Reading a nanobody interface one substitution at a time

The surface this nanobody covers is a mixed one: the exposed sides of helices, lined with polar and acidic side chains, next to loops that offer prolines, glycines and a cluster of positive charge. It belongs to dihydroneopterin aldolase from Nitrosomonas, an enzyme of folate synthesis. Structures and outcomes here are all computed, not measured: each design is modelled in complex with the target and judged by its predicted interface, so whether any of them really binds is unknown.

Target sequence: MDIIFLEAFRIKTLIGIYPWEKKIPQTIELNLEIGLPSKHDYLTDQIEDTLDYAQIVERIRAMLAEQHFSLLETLTENIAQMILTEFQSPWVKVNAAKLDVLDGVRKLGITIERGKRGQPHFS
Starting nanobody: QVQLQESGGGLVQAGGSLRLSCAASGSIISSSNNGWYRQAPGKEREFVAAITYEDYINYADSVKGRFTISRDNAKNTVYLQMNSLKPEDTAVYYCAVRDLDGDSSLYWGQGTQVTVSS

Modelled complex:
């Protein structure tokens, strides 16, 4: 399975359970791996032959502007399900982290994996 | 090869209801991500609703509370119940099935016209 990736996608959002976290936006960093179907013809050089990752970025921005999450687990689940449903991806891996929120801890985050990743056929 | 057949489109007055059906030729609905998309003239195809093989359901904001997606695994069919229809819902509606087994093939129906008159 071929993978499109988005690395170090930073966005400000309200995230967390503490009262101050509900009032002050924090920067989170997203790292996404998004599966493409195995039968893909890149030789046509057509945008419809791949996922529109610019639209995925804009949809994530819209989601996090409209909805505030308490848990990184819920934030990552919503991103994963949006990619699997709205963009019909067969598989996605989402990492989301808060940056520099604890003394001595550079990143605090979660990684989730959803859908089915195709396996090579061995014969 | 999976084939998808949509039905249930037509002409309806604003505020009315329609139920779309998407029947698959193989027993794949229970192991697939299933969705509905629509395309109005001169516009890009847009997401409407989906149900994953794990039963996660997602709707476009424009249809939340009015549309309901469901599936019947025994009948190998996906449904879209459309209530409180508006003229802006007028489009060709397409069923899509992402088969998550094997090569992750994406199947599309040929589309069914929905026209909502004012």
């Amino acid at each position: 399975m071929d993978i499109i990736f988005l690395e170090a996608f930073r966005i400000k959002t309200l995230i967390g359970i503490y009262p101050w976290e509900k009032k002050i936006p924090q920067t989170i960093e997203l790292n996404l791996e998004i599966g493409l179907p195995s039968k893909h013809d890149y030789l046509t050089d057509q945008i419809e032959d791949t996922l529109d990752y610019a639209q995925i970025v804009e949809r994530i921005r819209a989601m996090l502007a409209e909805q505030h999450f308490s848990l990184l687990e819920t934030l990552t689940e919503n991103i994963a399900q949006m990619i699997l449903t709205e963009f019909q991806s067969p598989w996605v891996k989402v990492n989301a982290a808060k940056l520099d929120v604890l003394d001595g801890v550079r990143k605090l985050g979660i990684t989730i994996e959803r859908g089915k990743r195709g396996q090579p056929h061995f014969s | 090869q999976v084939q998808l057949q949509e039905s249930g489109g037509g002409l309806v007055q604003a505020g009315g209801s329609l139920r779309l059906s998407c029947a698959a030729s193989g027993s794949i609905i229970s192991s697939s991500n299933n969705g509905w998309y629509r395309q109005a003239p001169g516009k890009e195809r847009e997401f409407v609703a989906a149900i994953t093989y794990e039963d996660y359901i997602n709707y476009a904001d424009s249809v939340k509370g009015r549309f309901t997606i469901s599936r019947d695994n025994a009948k190998n069919t996906v449904y879209l119940q459309m209530n409180s229809l508006k003229p802006e819902d007028t489009a060709v509606y397409y069923c899509a099935v992402r088969d998550l087994d094997g090569d992750s093939s994406l199947y599309w129906g040929q589309g069914t016209q929905v026209t909502v008159s004012s």

Residues are numbered straight along each chain, not by an antibody scheme. On the target, the helices contribute Glu66, Glu77, Gln81, Leu84, Thr85 and Glu86, and the loops contribute Met1, Pro37, Gln88, Pro90 and the stretch from Gly115 to Gly118. On the nanobody, Tyr37, Phe47, Ala50 and Asn58 gather around Thr85, Tyr56 lies on Gln81, and Tyr53 rests on Gly115 and Lys116. In CDR3, Arg98, Leu100, Ser104 and Leu106 run along Pro37, Gln88 and Pro90. Each design below changes the best design so far.

Problem: Asn34 sits in CDR1 and has no steady contact with the target. What does Asn34→Asp, which adds a negative charge, do?

Solution: Predicted binding is improved, and Asp34 is carried forward. The new residue makes no steady contact either. Nearby, the nanobody's Ser31 now hydrogen-bonds to Lys116 of the target, and Glu54 to the backbone of Gly115. A negative charge may suit this positively charged side of the target, but the contacts do not prove it.

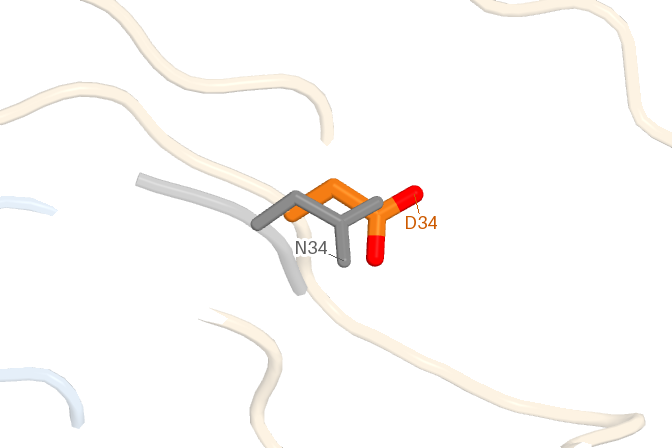
Asn34→Asp in close-up, old side chain gray and new one orange; no target residue (these would be blue) is close enough to be drawn. These views use one predicted model apiece and draw its polar contacts as dashes; some don't hold up in repeat predictions, and the text doesn't count them.

Problem: Ser104, in CDR3, touches only Pro90. How does the interface respond to Ser104→Phe, a small polar side chain replaced by a large aromatic one?

Solution: By the model, this design is more likely to bind, and it becomes the best design so far. Phe104 reaches Met1, Pro90, Lys116, Arg117 and Gly118, while the Glu54 hydrogen bond to Gly115 is lost. The likely reason is size: a broad, greasy ring covers much more of this surface than serine can.

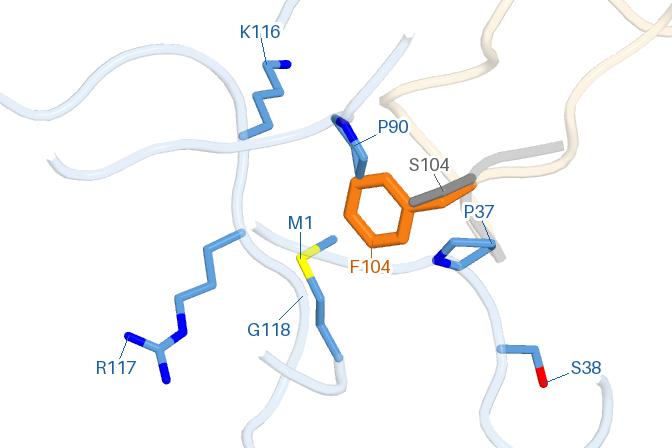
Ser104→Phe, with Met1, Pro90, Lys116, Arg117 and Gly118 among the target residues drawn.

Problem: Two substitutions come together, Ser31→Gly in CDR1 and Tyr53→Phe in CDR2. Ser31 hydrogen-bonds to Lys116, and Tyr53 lies against Gly115 and Lys116. What happens when one side chain goes and the other loses its hydroxyl?

Solution: Predicted binding is essentially unchanged, so the pair is not kept. Gly31 has no steady contact, but Phe53 covers the same two residues as the tyrosine did. Perhaps the ring matters more here than the hydroxyl, though the pairing leaves that open.

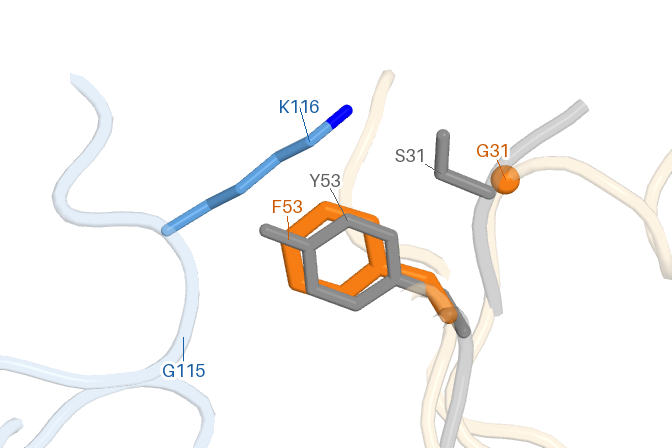
Ser31→Gly and Tyr53→Phe, beside Gly115 and Lys116 of the target.

Problem: Asn33, in CDR1, makes only light contact with Leu84 and Ser89. Would the longer, greasier side chain of Asn33→Met find more to hold?

Solution: This design is far less likely to bind, by the model, and Asn33 stays. No dependable placement of the nanobody is predicted, so there are no new contacts to read. Methionine may be too bulky or too greasy for this spot, but the light contacts of Asn33 do not explain so large a drop.

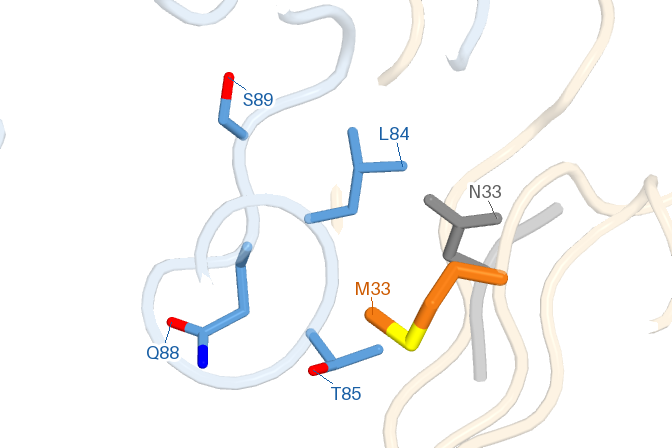
Asn33→Met, with Leu84, Thr85, Gln88 and Ser89 of the target.

Problem: Arg98, in CDR3, hydrogen-bonds through its side chain to the backbone of Gln88. What follows from Arg98→Tyr, which swaps a long charged chain for an aromatic ring?

Solution: Predicted binding is greatly reduced, and Arg98 is retained. Tyr98 does lie against Pro37, Gln88 and Pro90, but the hydrogen bond to the Gln88 backbone is gone. That lost bond is the plainest candidate for the cause, since the ring is not short of neighbours.

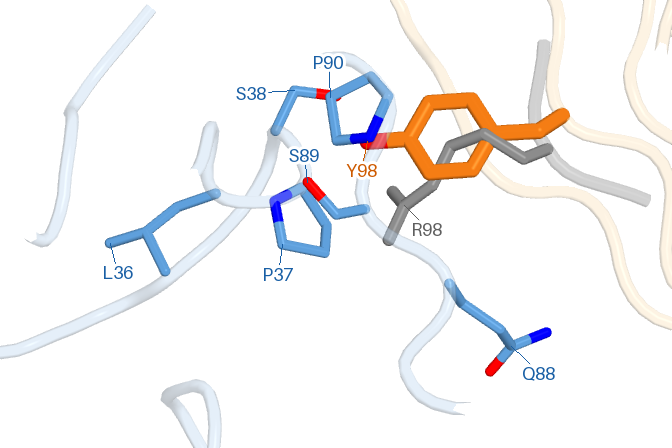
Arg98→Tyr, with Pro37, Gln88 and Pro90 among the target residues drawn.

Problem: Tyr56, in CDR2, lies on Gln81, on a helix that also carries Glu77. How does Tyr56→Glu fare there?

Solution: Far less likely to bind, by the model; the tyrosine stays. Glu56 still touches Gln81 but now sits near Glu77, which has the same negative charge. Repulsion between the two, along with the loss of the aromatic ring, probably accounts for the result.

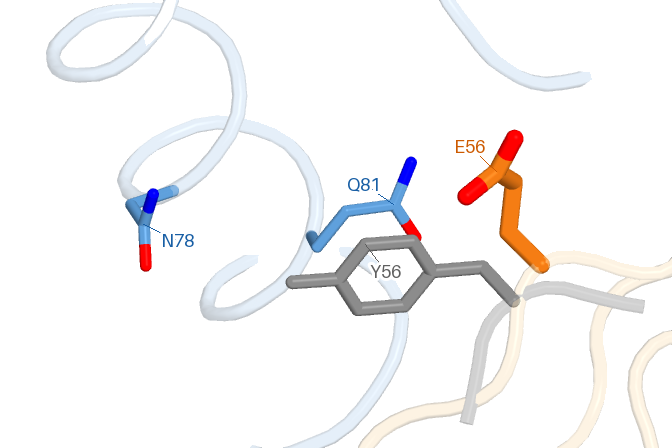
Tyr56→Glu, with Asn78 and Gln81 of the target.

Problem: Leu106, in CDR3, rests against Gln88. Is a hydrogen-bonding side chain a fair exchange at this position, as in Leu106→Arg?

Solution: Predicted binding is reduced, and the leucine is kept. Arg106 does form a hydrogen bond with Gln88, but the greasy contact disappears. One bond may not repay the cost of placing a charged chain where a compact, water-avoiding one had been.

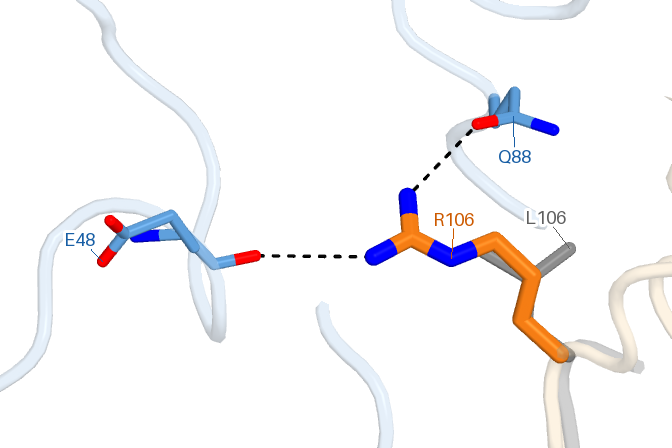
Leu106→Arg, with Glu48 and Gln88 of the target.

Problem: Leu100, also in CDR3, touches Pro90 and Lys116. Leu100→Ile keeps the same atoms but moves the branch closer to the backbone. Does so small a change register?

Solution: It does, and this design is less likely to bind, by the model, so Leu100 remains. Ile100 touches the same two residues. Elsewhere, Tyr53 gains a hydrogen bond to the Gly115 backbone while Ser31 loses its bond to Lys116. Shape may be the issue, since size and greasiness hardly differ.

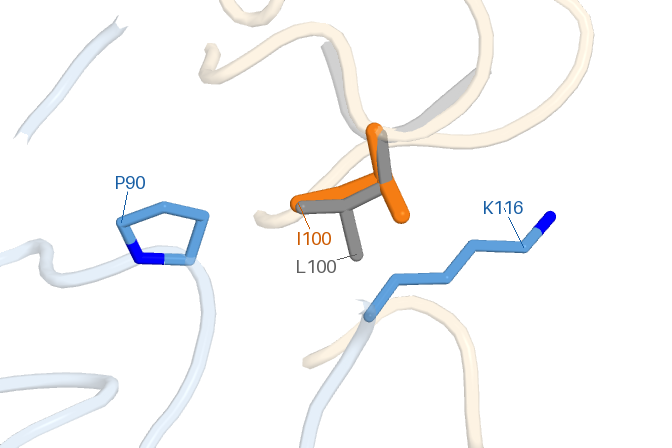
Leu100→Ile, beside Pro90 and Lys116 of the target.

Problem: Tyr53 comes up again, this time alone. It covers Gly115 and Lys116; what does Tyr53→Leu do, keeping a greasy side chain but giving up the ring?

Solution: There is no real change in predicted binding, and the best design so far stands. Yet Leu53 only grazes Lys116, and two other contacts with that lysine vanish: the Ser31 hydrogen bond and the Asp101 salt bridge. The contacts would suggest a loss, so they do not explain this result.

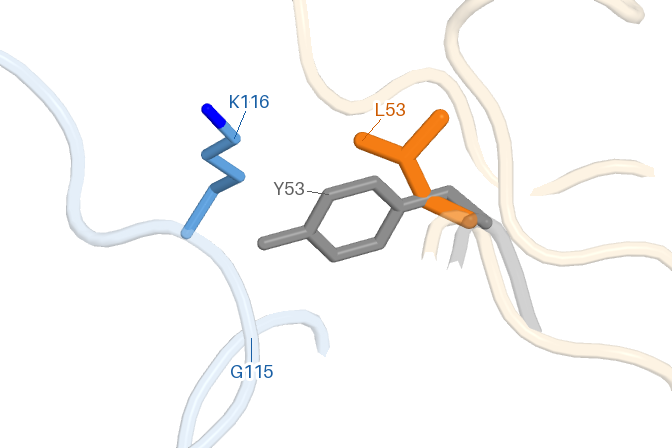
Tyr53→Leu, with Gly115 and Lys116 of the target.

Problem: Two CDR2 residues change together: Thr52→Tyr, where the threonine lightly meets Gln81 and Thr85, and Tyr56→Ile, where the tyrosine lies on Gln81. Can the aromatic ring be moved from one position to the other?

Solution: Predicted binding falls sharply, and neither substitution is kept. The model finds no trustworthy placement for this design, so its contacts cannot be read. A bulky ring at 52 may crowd the helix, and the loss of the ring at 56 may also hurt; the pair does not separate them.

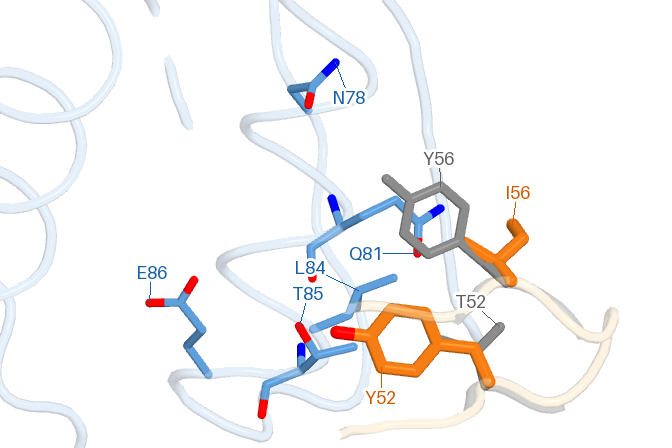
Thr52→Tyr and Tyr56→Ile, laid onto the earlier design's pose, with Gln81, Leu84 and Thr85 among the target residues drawn.

Problem: Asn58, in CDR2, hydrogen-bonds to Thr85 and rests against it. What does Asn58→His, another polar side chain but a larger one, do to this contact?

Solution: By the model, this design is about as likely to bind as before, so Asn58 stays. His58 touches Thr85 and Glu86 and hydrogen-bonds to Glu86 instead of Thr85. Thr52 and Glu54 also pick up contacts, without visible benefit. One polar partner seems to have been traded for another.

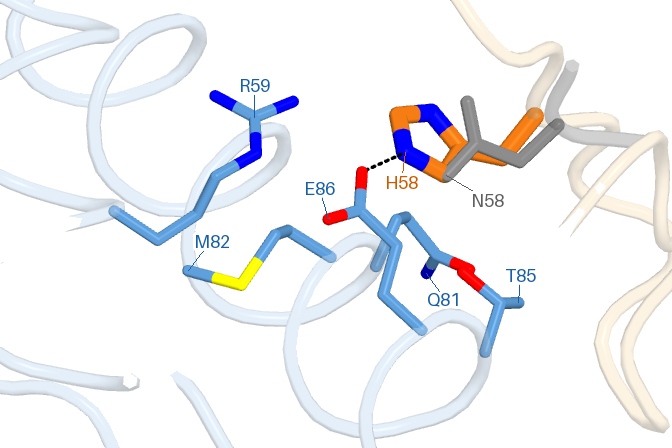
Asn58→His, with Gln81, Thr85 and Glu86 among the target residues drawn.

Problem: Tyr56→Ser and Phe104→Ala arrive together. The tyrosine lies on Gln81; the phenylalanine spans Met1, Pro90, Lys116, Arg117 and Gly118. How does the interface cope with two smaller side chains?

Solution: Predicted binding is reduced, and both aromatic residues stay. Ser56 only skims Glu77 and Gln81, Ala104 reaches just Pro37 and Pro90, and Tyr53 loses its contact with Gly115. Lost coverage is the likely cause, though the share of each substitution is unknown.

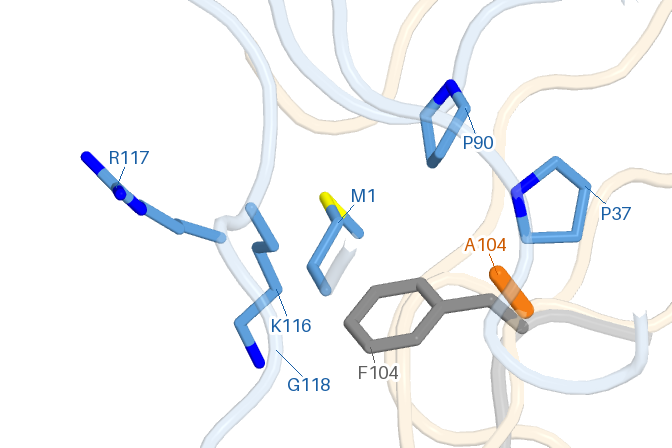
The Phe104→Ala part of the pair, with Met1, Pro90, Lys116 and Arg117 among the target residues drawn.

Problem: Glu54, in CDR2, lightly meets Arg114 and Gly115, while Ser105, in CDR3, has no steady contact. What comes of Glu54→Asp, which shortens an acid, together with Ser105→Arg, which adds a positive charge?

Solution: This design is more likely to bind, by the model, and both substitutions are carried forward. Neither Asp54 nor Arg105 makes a steady contact with the target, so the contacts do not explain the gain, and it cannot be assigned to either one.

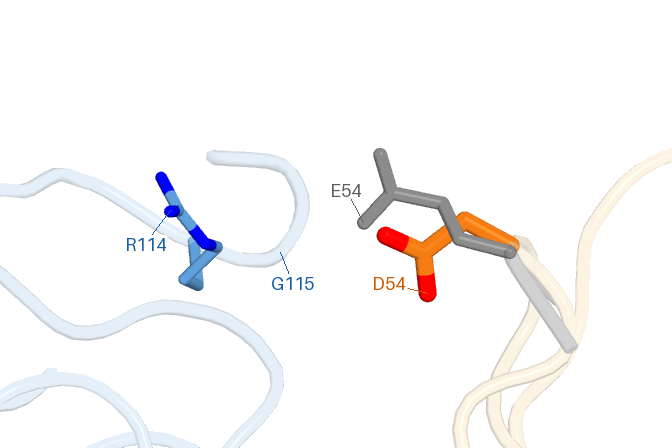
The Glu54→Asp part of the pair, with Arg114 and Gly115 of the target.

Problem: Ala50, in CDR2, sits against Thr85, and Phe104 covers the loop residues from Met1 to Gly118. What do Ala50→Leu and Phe104→Glu do together, one adding bulk and the other exchanging a ring for a negative charge?

Solution: Far less likely to bind, by the model, and both are dropped. No settled placement is predicted. Losing the ring at 104 is a plausible reason, even with Lys116 and Arg117 nearby to attract an acid, but crowding by Leu50 could be equally to blame.

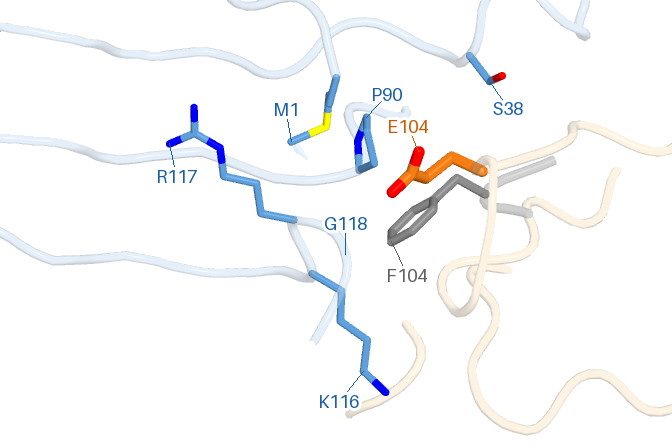
The Phe104→Glu part of the pair, with Met1, Pro90, Lys116 and Arg117 among the target residues drawn.

Problem: In the best design so far, Tyr53 touches Gly115 and Lys116 and hydrogen-bonds to the Gly115 backbone, beside the broad contact of Phe104. What if both rings give way to small polar groups, Tyr53→Asp and Phe104→Asn?

Solution: Predicted binding drops heavily, and both rings are kept. Asp53 only brushes Lys116, and Asn104 keeps Pro90 alone, while Ser31 gains some contact with Lys116. The loss of two large aromatic surfaces fits the result, without showing which matters more.

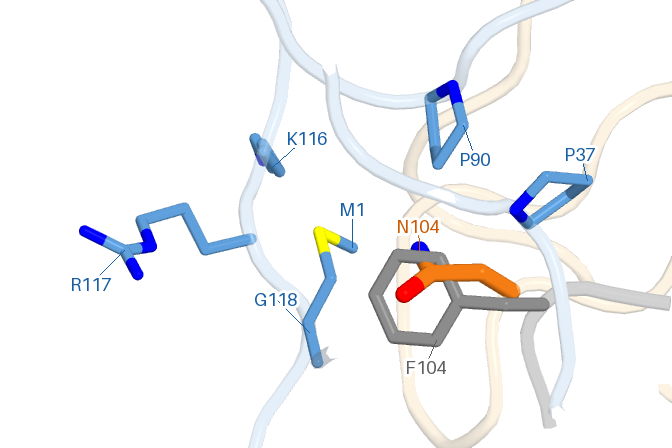
The Phe104→Asn part of the pair, with Met1, Pro90, Lys116 and Arg117 among the target residues drawn.

Problem: Tyr53 changes alone once more, with the same contacts to Gly115 and Lys116 at stake. Is the short, greasy side chain of Tyr53→Val enough?

Solution: This design is less likely to bind, by the model, and Tyr53 stays. Val53 has no steady contact with the target, and the Ser31 hydrogen bond to Lys116 is lost too. Valine is probably too short to reach the loop.

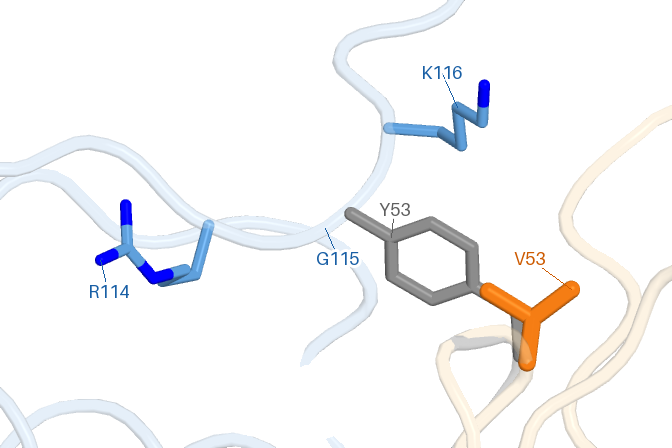
Tyr53→Val, with Arg114, Gly115 and Lys116 of the target.

The best design overall is therefore the one carrying Asn34→Asp, Ser104→Phe, Glu54→Asp and Ser105→Arg. By the model it is far more likely to bind than the starting nanobody, though confidence in its predicted interface is only moderate.

Final nanobody: QVQLQESGGGLVQAGGSLRLSCAASGSIISSSNDGWYRQAPGKEREFVAAITYDDYINYADSVKGRFTISRDNAKNTVYLQMNSLKPEDTAVYYCAVRDLDGDFRLYWGQGTQVTVSS

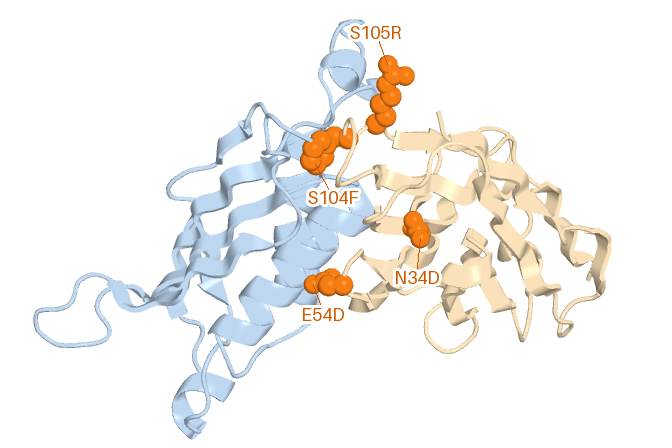
The whole final complex, target pale blue and nanobody pale orange, with the side chains that differ from the start as orange spheres.

What does this target want from a binder? The predictions favor a large aromatic side chain at 104, over Met1, Pro90 and the Lys116 to Gly118 loop. Phenylalanine there improves on serine, and alanine, glutamate and asparagine all accompany losses, though always beside a second substitution. Position 56, on Gln81, also appears to want its tyrosine; a negative charge near Glu77 is best avoided. Position 53 favors a side chain long enough to reach Gly115 and Lys116: tyrosine serves, phenylalanine and leucine were tolerated in an earlier design, and valine falls short.

In CDR3, the predictions favor arginine at 98, bonded to the Gln88 backbone, and leucine at both 100 and 106. Asparagine at 58 can give way to histidine, so a polar group seems to suffice beside Thr85 and Glu86. Methionine at 33 is to be avoided, and extra bulk at 50 or 52 is suspect but never tested alone. Aspartate at 34 is favored, as is the pair Asp54 and Arg105, for reasons the contacts do not reveal.